# Changing a minibinder against chorismate mutase

The target is chorismate mutase.

Target sequence: MPVRGIRGATTVACDQQQDVLASTSELLEQMQRVNSFALPEIAAVLFTATSDIHSVFPARAARNMGWGQVPLLCFQEVETEGALPLCIRILILWNTDLNQDQIKHVYLHGAEILRPDLISE

Starting binder sequence: GSYSVYEMTREEQKEFLQELKEAGDYEGIAEFILEAINAAMGSSPQISDEQFIEAMLNNGADPDDDNFFVFLAFDDQ

Here is the predicted structure of the unmutated complex.
């Protein structure tokens, strides 16, 4: 069974725990809804946050949602010129027989500008 | 001399990853992240190293969507 990547990104209104957790939960729920994965099928979830987010680890949102059996790892995004601020990205590694081009990626709020081709539907 | 990835400070890791990104060496970035995951979580029976690298290259190295990167600076215990 191959492993496919589900990509997701969102922006947070401000760097406060409540906002970071709510935005991360919203993104995770959408990623699960559109792909219909079950948690035992997930090999790992990787989170990145831009350096202007430091109030809480986004992975805590996943633990709060009951994903405690899933390997979770948080990273800080490498700073680059022109990068989208207050941005959380998620990569879910999913054991599935789907091809990579059948995976549905989710870009929310300010992150919609990253993949306008994915939003046009 | 150069340091191995296991002996790098967080600042050295940040500089190393930035250099890899600027060079377009996304396989090197994926390998670094895999080492960090293995060190942080131990082995995962649900994915091989090769499957992880392939999934990262197909998803985490999109230069228009940016990226995933990173130094480990959290307590997710």
């Amino acid at each position: 069974m191959p492993v496919r990547g589900i990509r997701g990104a969102t922006t947070v209104a401000c760097d406060q725990q409540q906002d970071v957790l709510a935005s991360t939960s919203e993104l995770l729920e959408q990623m699960q809804r559109v792909n219909s994965f079950a948690l035992p099928e997930i090999a790992a979830v990787l989170f990145t946050a831009t350096s202007d987010i430091h109030s809480v680890f986004p992975a805590r949102a996943a633990r709060n949602m009951g994903w405690g059996q899933v390997p979770l790892l948080c990273f800080q995004e490498v700073e680059t010129e022109g990068a989208l601020p207050l941005c959380i990205r998620i990569l879910i590694l999913w054991n599935t027989d789907l091809n990579q081009d059948q995976i549905k990626h989710v870009y929310l709020h300010g992150a919609e500008i990253l993949r306008p081709d994915l939003i046009s539907e | 001399g150069s340091y191995s990835v296991y002996e790098m400070t967080r600042e050295e890791q940040k500089e190393f990853l930035q250099e890899l990104k600027e060079a377009g060496d996304y396989e090197g970035i994926a390998e670094f992240i895999l080492e960090a995951i293995n060190a942080a979580m131990g082995s995962s029976p649900q994915i091989s190293d090769e499957q992880f690298i392939e999934a990262m290259l197909n998803n985490g190295a999109d230069p228009d969507d940016d990226n995933f990167f990173v130094f480990l600076a959290f307590d997710d215990q």

Nothing here is measured in the lab: the structures and binding effects are all computational predictions.

## Aspartate 76 to proline

Changing aspartate 76 to proline brings no predicted shift from the running best, which for now is the starting binder. Near the end of the chain, Asp76 forms a salt bridge with the target's Arg63, while proline makes no lasting contact. That bridge seems dispensable, and the change is set aside.

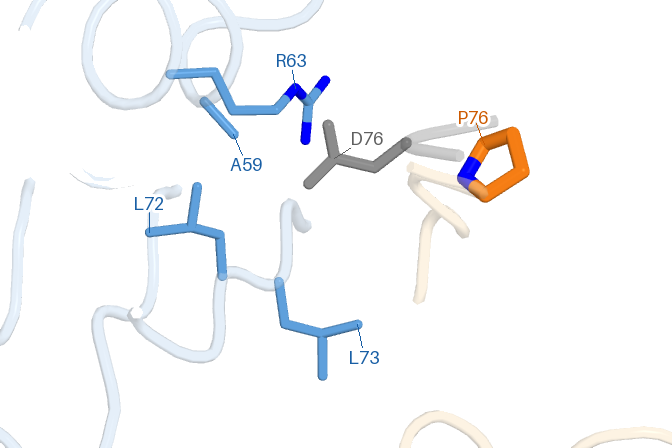
Aspartate 76 to proline near target Arg63, with the old side chain gray, the new one orange and target residues blue. These views use one predicted model apiece and draw its polar contacts as dashes; a bond that most other predictions lack is treated as absent in the text.

## Phenylalanine 32 to tyrosine, methionine 41 to asparagine, leucine 72 to alanine

Should these changes be made, recognition of the target is expected to stay about the same. Position 32 stays off the interface. In the second helix, Asn41 keeps methionine's contact with target Pro71 and adds a hydrogen bond to the backbone of target Leu72. On the binder's strand, the smaller Ala72 retains target Phe75 but loses target Leu73. Gains and losses may cancel, and the mutant is not kept.

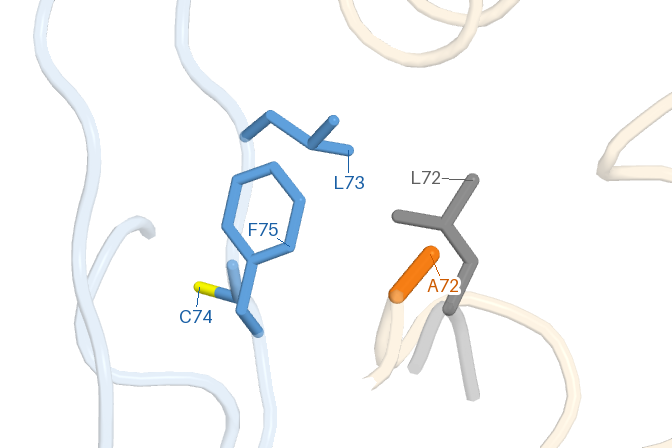
Leucine 72 to alanine, with target Leu73, Cys74 and Phe75.

## Serine 4 to proline, phenylalanine 74 to alanine, aspartate 76 to asparagine

The binder carrying these changes roughly matches the running best in predicted binding, and is not kept. Position 4 makes no steady contact either way. In the tail, Ala74 gives up the ring that lay against target Phe57, and neutral Asn76 only grazes target Arg63. Binder Asp75 now meets that Phe57, perhaps compensating.

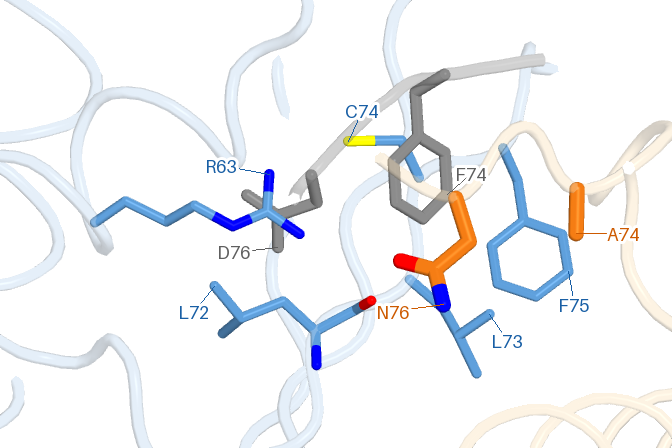
Phenylalanine 74 to alanine and aspartate 76 to asparagine near target Arg63 and Phe75, with the old binder overlaid on the new pose.

## Glutamine 46 to asparagine, asparagine 67 to glycine, phenylalanine 68 to arginine

All told, this mutant is predicted to bind no differently, so the running best stands. All three positions lie in loops. The shorter Asn46 trades a hydrogen bond to the backbone of target Pro40 for packing against target Ala43, and Gly67 loses only faint contacts. Arg68 reaches target Ala83, where phenylalanine had no steady partner, but brings its positive charge close to target Arg89.

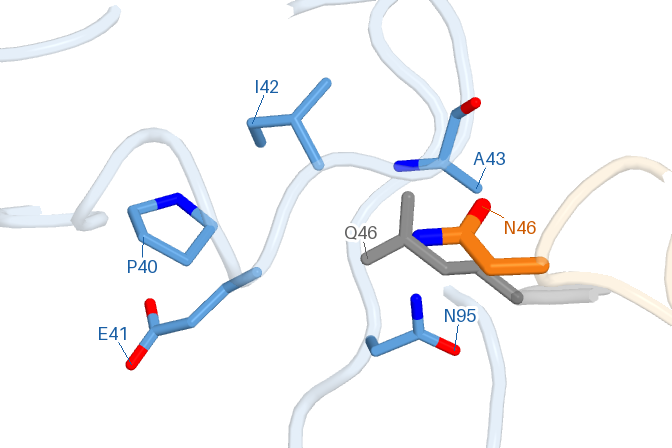
Glutamine 46 to asparagine, with target Pro40, Ala43 and Asn95.

## Leucine 17 to phenylalanine, asparagine 59 to tryptophan, phenylalanine 74 to serine

The prediction flags this mutant's affinity as down, and it is dropped. No reliable bound arrangement emerges, so any explanation is tentative. In the third helix, Asn59 had nestled against target Gly5, Arg7 and Leu91, hydrogen bonding to target Arg7 and Gln100. Tryptophan may be too bulky there, but the other changes could contribute: Leu17 had brushed target Val78, and Phe74 had covered target Phe57.

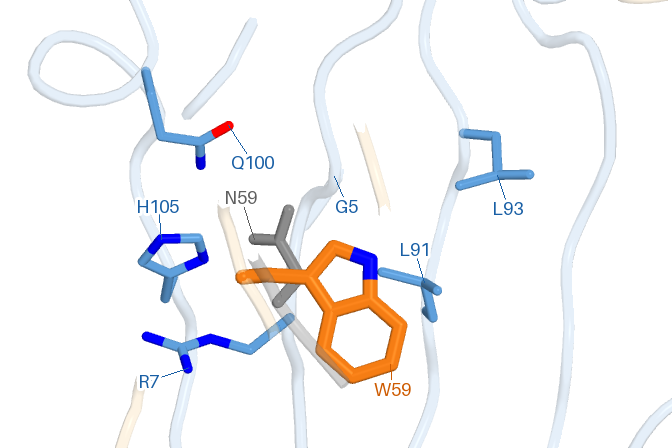
Asparagine 59 to tryptophan, with target Gly5, Arg7, Leu91 and Gln100.

## Isoleucine 37 to methionine, aspartate 65 to asparagine, aspartate 75 to glutamate

Swapped into the running best, these changes boost predicted binding, and all are carried forward. In the second helix, Ile37 touched target Leu46, whereas the longer, flexible methionine reaches target Leu73. In the loops, Asn65 loses aspartate's hydrogen bond to target Tyr107, and Glu75, like its predecessor, has no steady partner. A better hydrophobic fit at 37 is plausible, but the contacts do not clearly explain the gain.

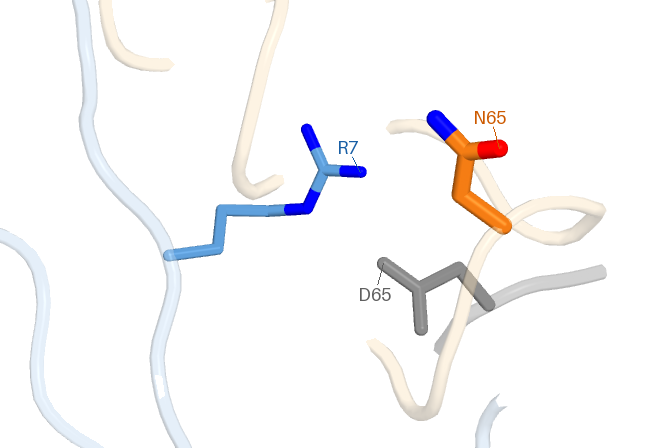
Aspartate 65 to asparagine near target Arg7, with the old binder overlaid on the new pose.

## Aspartate 66 to serine

Changing aspartate 66 to serine registers no predicted difference from the running best, and is not kept. This loop aspartate has a salt bridge to target Arg7 and a hydrogen bond to target Tyr107, while serine merely skims target Arg115. Such polar links may earn little because water competes for the same groups.

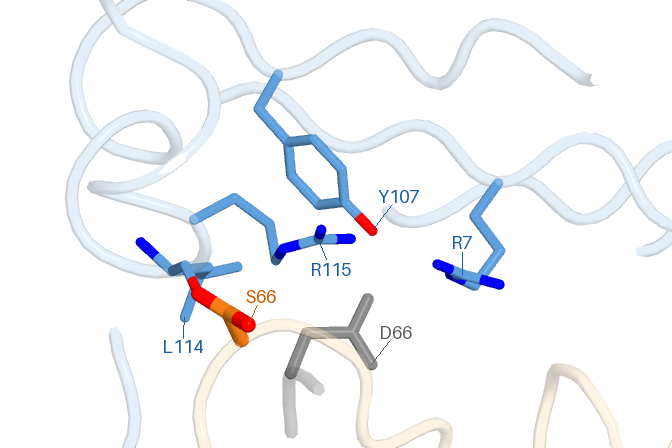
Aspartate 66 to serine, with target Arg7, Tyr107 and Arg115.

## Methionine 41 to asparagine, phenylalanine 71 to tyrosine, leucine 72 to alanine

Should these changes be made, recognition of the target is predicted to improve greatly, and this mutant becomes the running best. Asn41 again bonds to the backbone of target Leu72. Strand positions 71 and 72 had been only loosely in touch with the target. Now Tyr71 pairs backbone to backbone with target Gln76, packs against it and adds another hydrogen bond, while Ala72 rests on target Phe75.

The binder's strand appears better seated along the target's. Asn41 and Ala72 brought no gain earlier, which points toward tyrosine, but their background differed, so the credit stays shared.

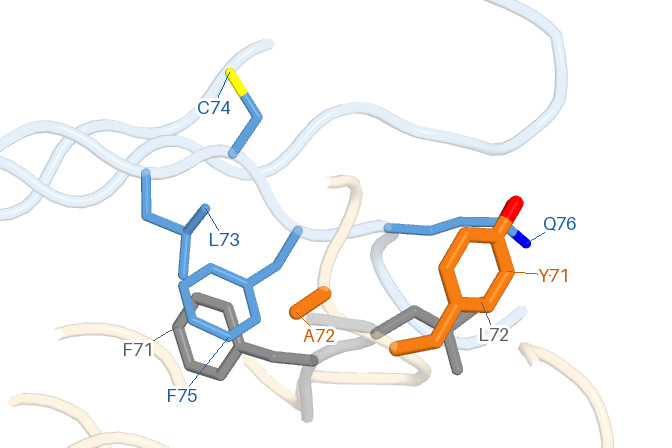
Phenylalanine 71 to tyrosine and leucine 72 to alanine beside target Phe75 and Gln76, with the old binder overlaid on the new pose.

## Methionine 37 to serine, phenylalanine 69 to tryptophan, phenylalanine 74 to methionine

The binder carrying these changes falls far short of the running best in predicted binding, and is dropped. Small, polar serine cannot replace methionine's packing against target Leu46, Pro71 and Leu73. Just before the strand, Trp69 meets target Val78 instead of Thr48 and Phe75, and Met74 loses target Leu73. Binder Asn41 also loses its hydrogen bond. Together, the changes probably loosen the hydrophobic center of the interface.

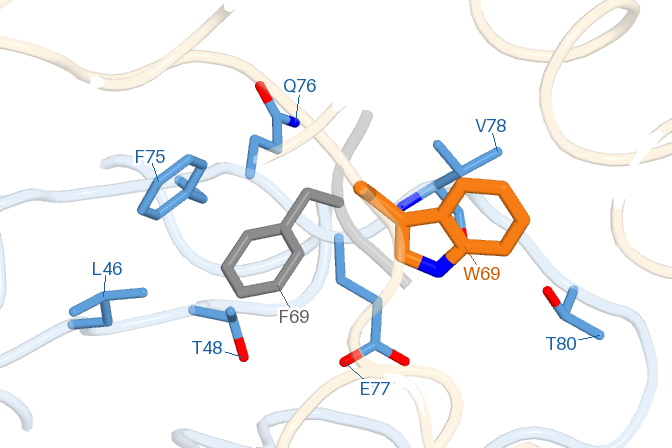
Phenylalanine 69 to tryptophan, with target Thr48, Phe75 and Val78.

## Isoleucine 47 to methionine

All told, the isoleucine 47 to methionine mutant is predicted to bind much more weakly, and is discarded. Both residues pack from this loop against target Val3 and Ala43, and methionine even adds target Leu93. The contacts therefore do not explain the drop. Isoleucine's compact, branched shape may fit better or hold the loop steadier.

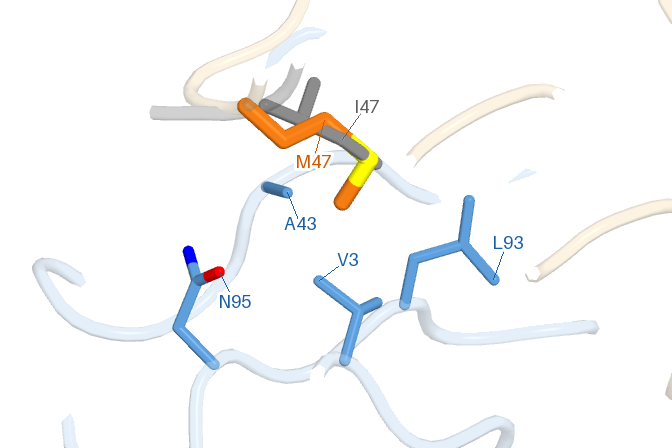
Isoleucine 47 to methionine, with target Val3, Ala43 and Leu93.

## Methionine 37 to tyrosine, phenylalanine 68 to tyrosine, phenylalanine 69 to leucine

Predicted affinity goes down for this mutant, so it is not kept. Tyr37 hydrogen bonds to the backbone of target Ala43 and retains target Pro71 and Leu73, but loses target Leu46. Tyr68 lets go of target Val78, and Leu69 takes over that backbone pairing, leaving target Thr48 and Phe75. Binder Val70 loses its pairing with target Gln76, suggesting that the strand has shifted.

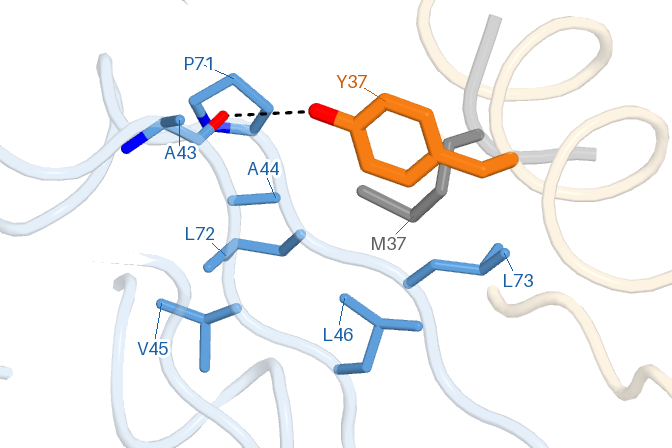
Methionine 37 to tyrosine, with target Ala43, Leu46, Pro71 and Leu73.

## Asparagine 65 to glycine, tyrosine 71 to alanine, alanine 73 to phenylalanine

Swapped into the running best, these changes impair predicted binding and are dropped. Position 65 remains marginal. Ala71 preserves the backbone pairing with target Gln76 but loses tyrosine's packing and extra hydrogen bond. Just past the strand, Phe73 touches more of the target than alanine did, yet lacks its backbone pairing with target Cys74. Either loss could outweigh the added packing.

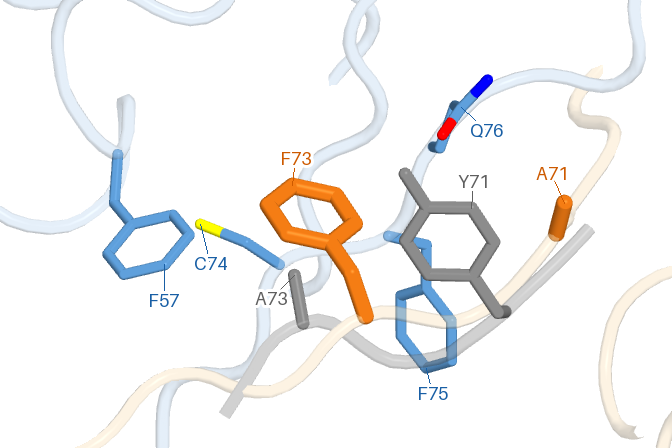
Alanine 73 to phenylalanine and tyrosine 71 to alanine, with target Phe57, Cys74 and Gln76.

## Phenylalanine 52 to leucine, asparagine 67 to glutamine, tyrosine 71 to histidine

These changes mark a large predicted regression from the running best, and none is kept. In the third helix, Leu52 hardly reaches target Leu93, on which phenylalanine rested. Gln67 gains a contact with target Glu77. His71 still pairs and packs with target Gln76 but lacks tyrosine's additional hydrogen bond. Both larger aromatic side chains may matter, though their effects cannot be separated.

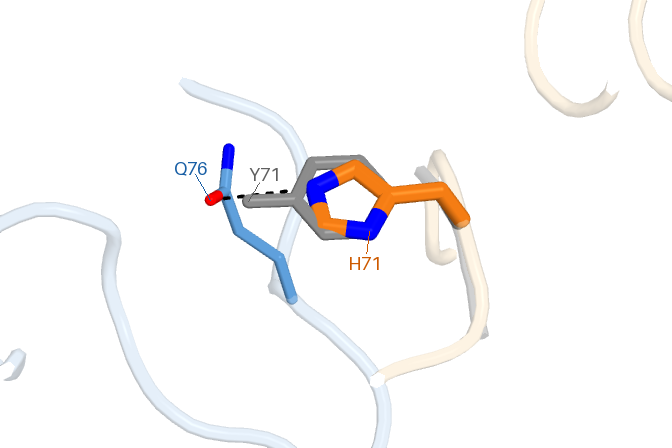
Tyrosine 71 to histidine, with target Gln76.

## Alanine 73 to arginine

Should alanine 73 become arginine, recognition of the target is expected to improve greatly, and the change is carried forward. Arginine keeps alanine's contact with target Phe57 and backbone pairing with target Cys74, while extending to target Gln76. It forms no salt bridge, so the benefit may come from a long, flexible side chain that adds packing and spares the pairing, which was lost in the Phe73 mutant. Nearby contacts rearrange too, with binder Phe69 now pairing with target Val78.

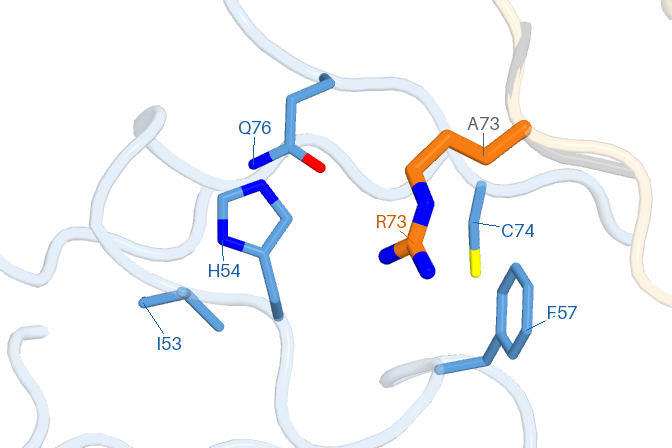
Alanine 73 to arginine, with target Phe57, Cys74 and Gln76.

## Phenylalanine 69 to isoleucine

The binder carrying isoleucine in place of phenylalanine 69 underperforms the running best in predicted binding, and is set aside. Both residues pack and pair with target Val78. However, binder Phe68 loses target Leu91 and binder Val70 loses target Glu77, so the original ring may help position its neighbors.

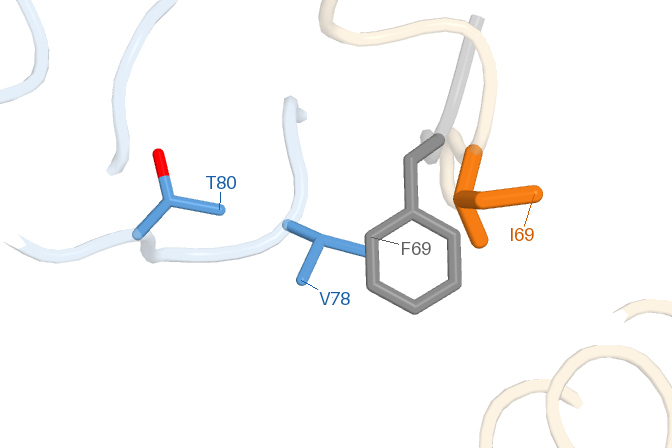
Phenylalanine 69 to isoleucine, with target Val78 and Thr80.

## Lysine 21 to arginine, alanine 55 to valine, phenylalanine 69 to isoleucine

All told, this mutant is predicted to bind far more weakly, and is dropped. In the first helix, Arg21 reaches target Val78 where lysine had no steady contact, while Ile69 loses its backbone pairing with that valine. In the third helix, Val55 presses on target Val3, Arg4 and Leu93, a surface alanine only skirted. Since Ile69 alone costs less, the other changes probably add to the damage, perhaps by crowding.

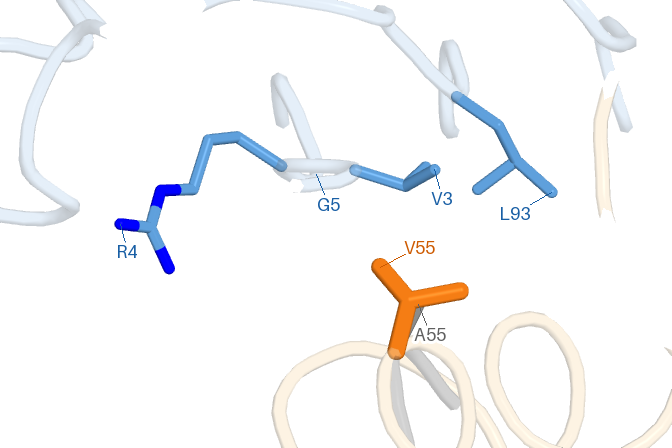
Alanine 55 to valine, with target Val3, Arg4 and Leu93.

## Tyrosine 3 to phenylalanine, phenylalanine 68 to histidine, phenylalanine 69 to isoleucine

Predicted affinity is sharply down for this mutant, and the running best stays. Position 3 remains off the interface. His68 abandons phenylalanine's contact with target Leu91 and takes over the pairing with target Val78, while Ile69 moves to target Phe75. The loop seems to slip by one residue.

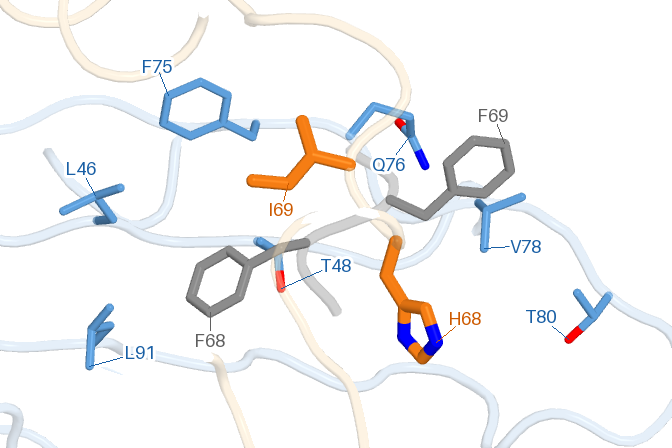
Phenylalanine 69 to isoleucine and phenylalanine 68 to histidine, with target Phe75, Val78 and Leu91.

## Phenylalanine 68 to histidine

Swapped alone into the running best, phenylalanine 68 to histidine severely impairs predicted binding and is not kept. His68 again leaves target Leu91 for Val78, displacing binder Phe69, so this change is enough to shift the loop. The more polar ring probably suits the leucine poorly. Arginine was tolerated here in an earlier mutant, but Phe68 then had no steady contact to lose.

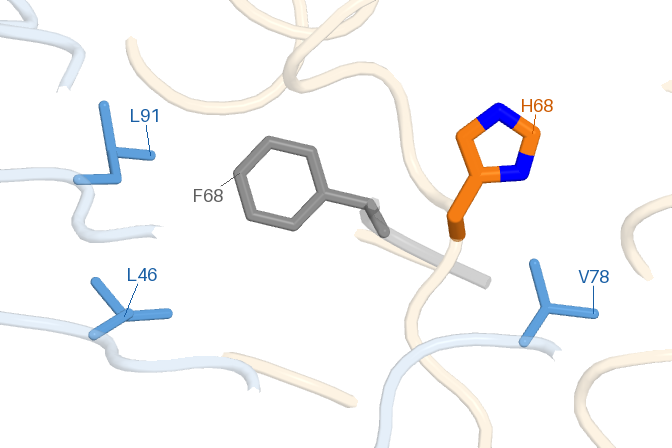
Phenylalanine 68 to histidine, with target Leu46, Val78 and Leu91.

## What this target wants from a binder

The best design overall is the Arg73 mutant, which also carries Met37, Asn41, Asn65, Tyr71, Ala72 and Glu75. It is predicted to bind far better than the starting binder, with a confidently modelled interface.

Final binder sequence: GSYSVYEMTREEQKEFLQELKEAGDYEGIAEFILEAMNAANGSSPQISDEQFIEAMLNNGADPDNDNFFVYARFEDQ

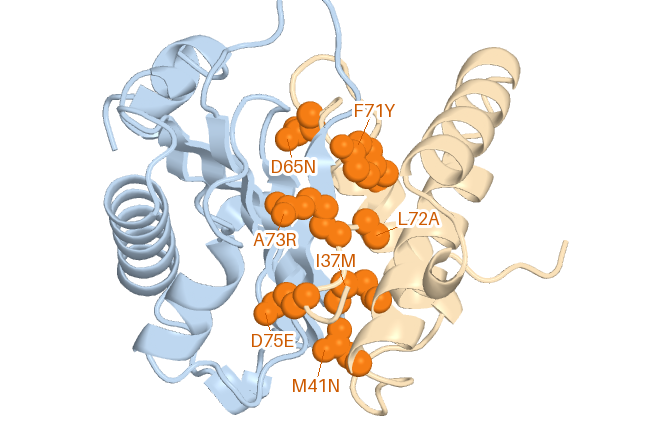
The final complex, with the target pale blue, the binder pale orange and side chains that differ from the start as orange spheres.

The predictions favor a binder segment that pairs its backbone with the target's Cys74, Gln76 and Val78. Along it, they favor phenylalanines at binder positions 68 and 69, tyrosine at 71, a small residue at 72 and a long, flexible arginine at 73.

They also favor well-fitted hydrophobic side chains: binder Met37 against target Leu46, Pro71, Leu73 and Phe75, binder Ile47 against target Val3 and Ala43, and binder Phe52 against target Leu93. Compact amides at binder positions 41 and 59 supply hydrogen bonds to the target's Leu72 backbone and Arg7. Single changes support the choices at 47, 68, 69 and 73, while the rest are inferred from combined changes.

The predictions argue against Met47, His68 and Ile69, and less directly against extra bulk at 55 or 59 and a small polar residue at 37. Salt bridges from binder positions 66 and 76 appear optional, and added contacts seem to be worth little if they disturb the backbone pairing.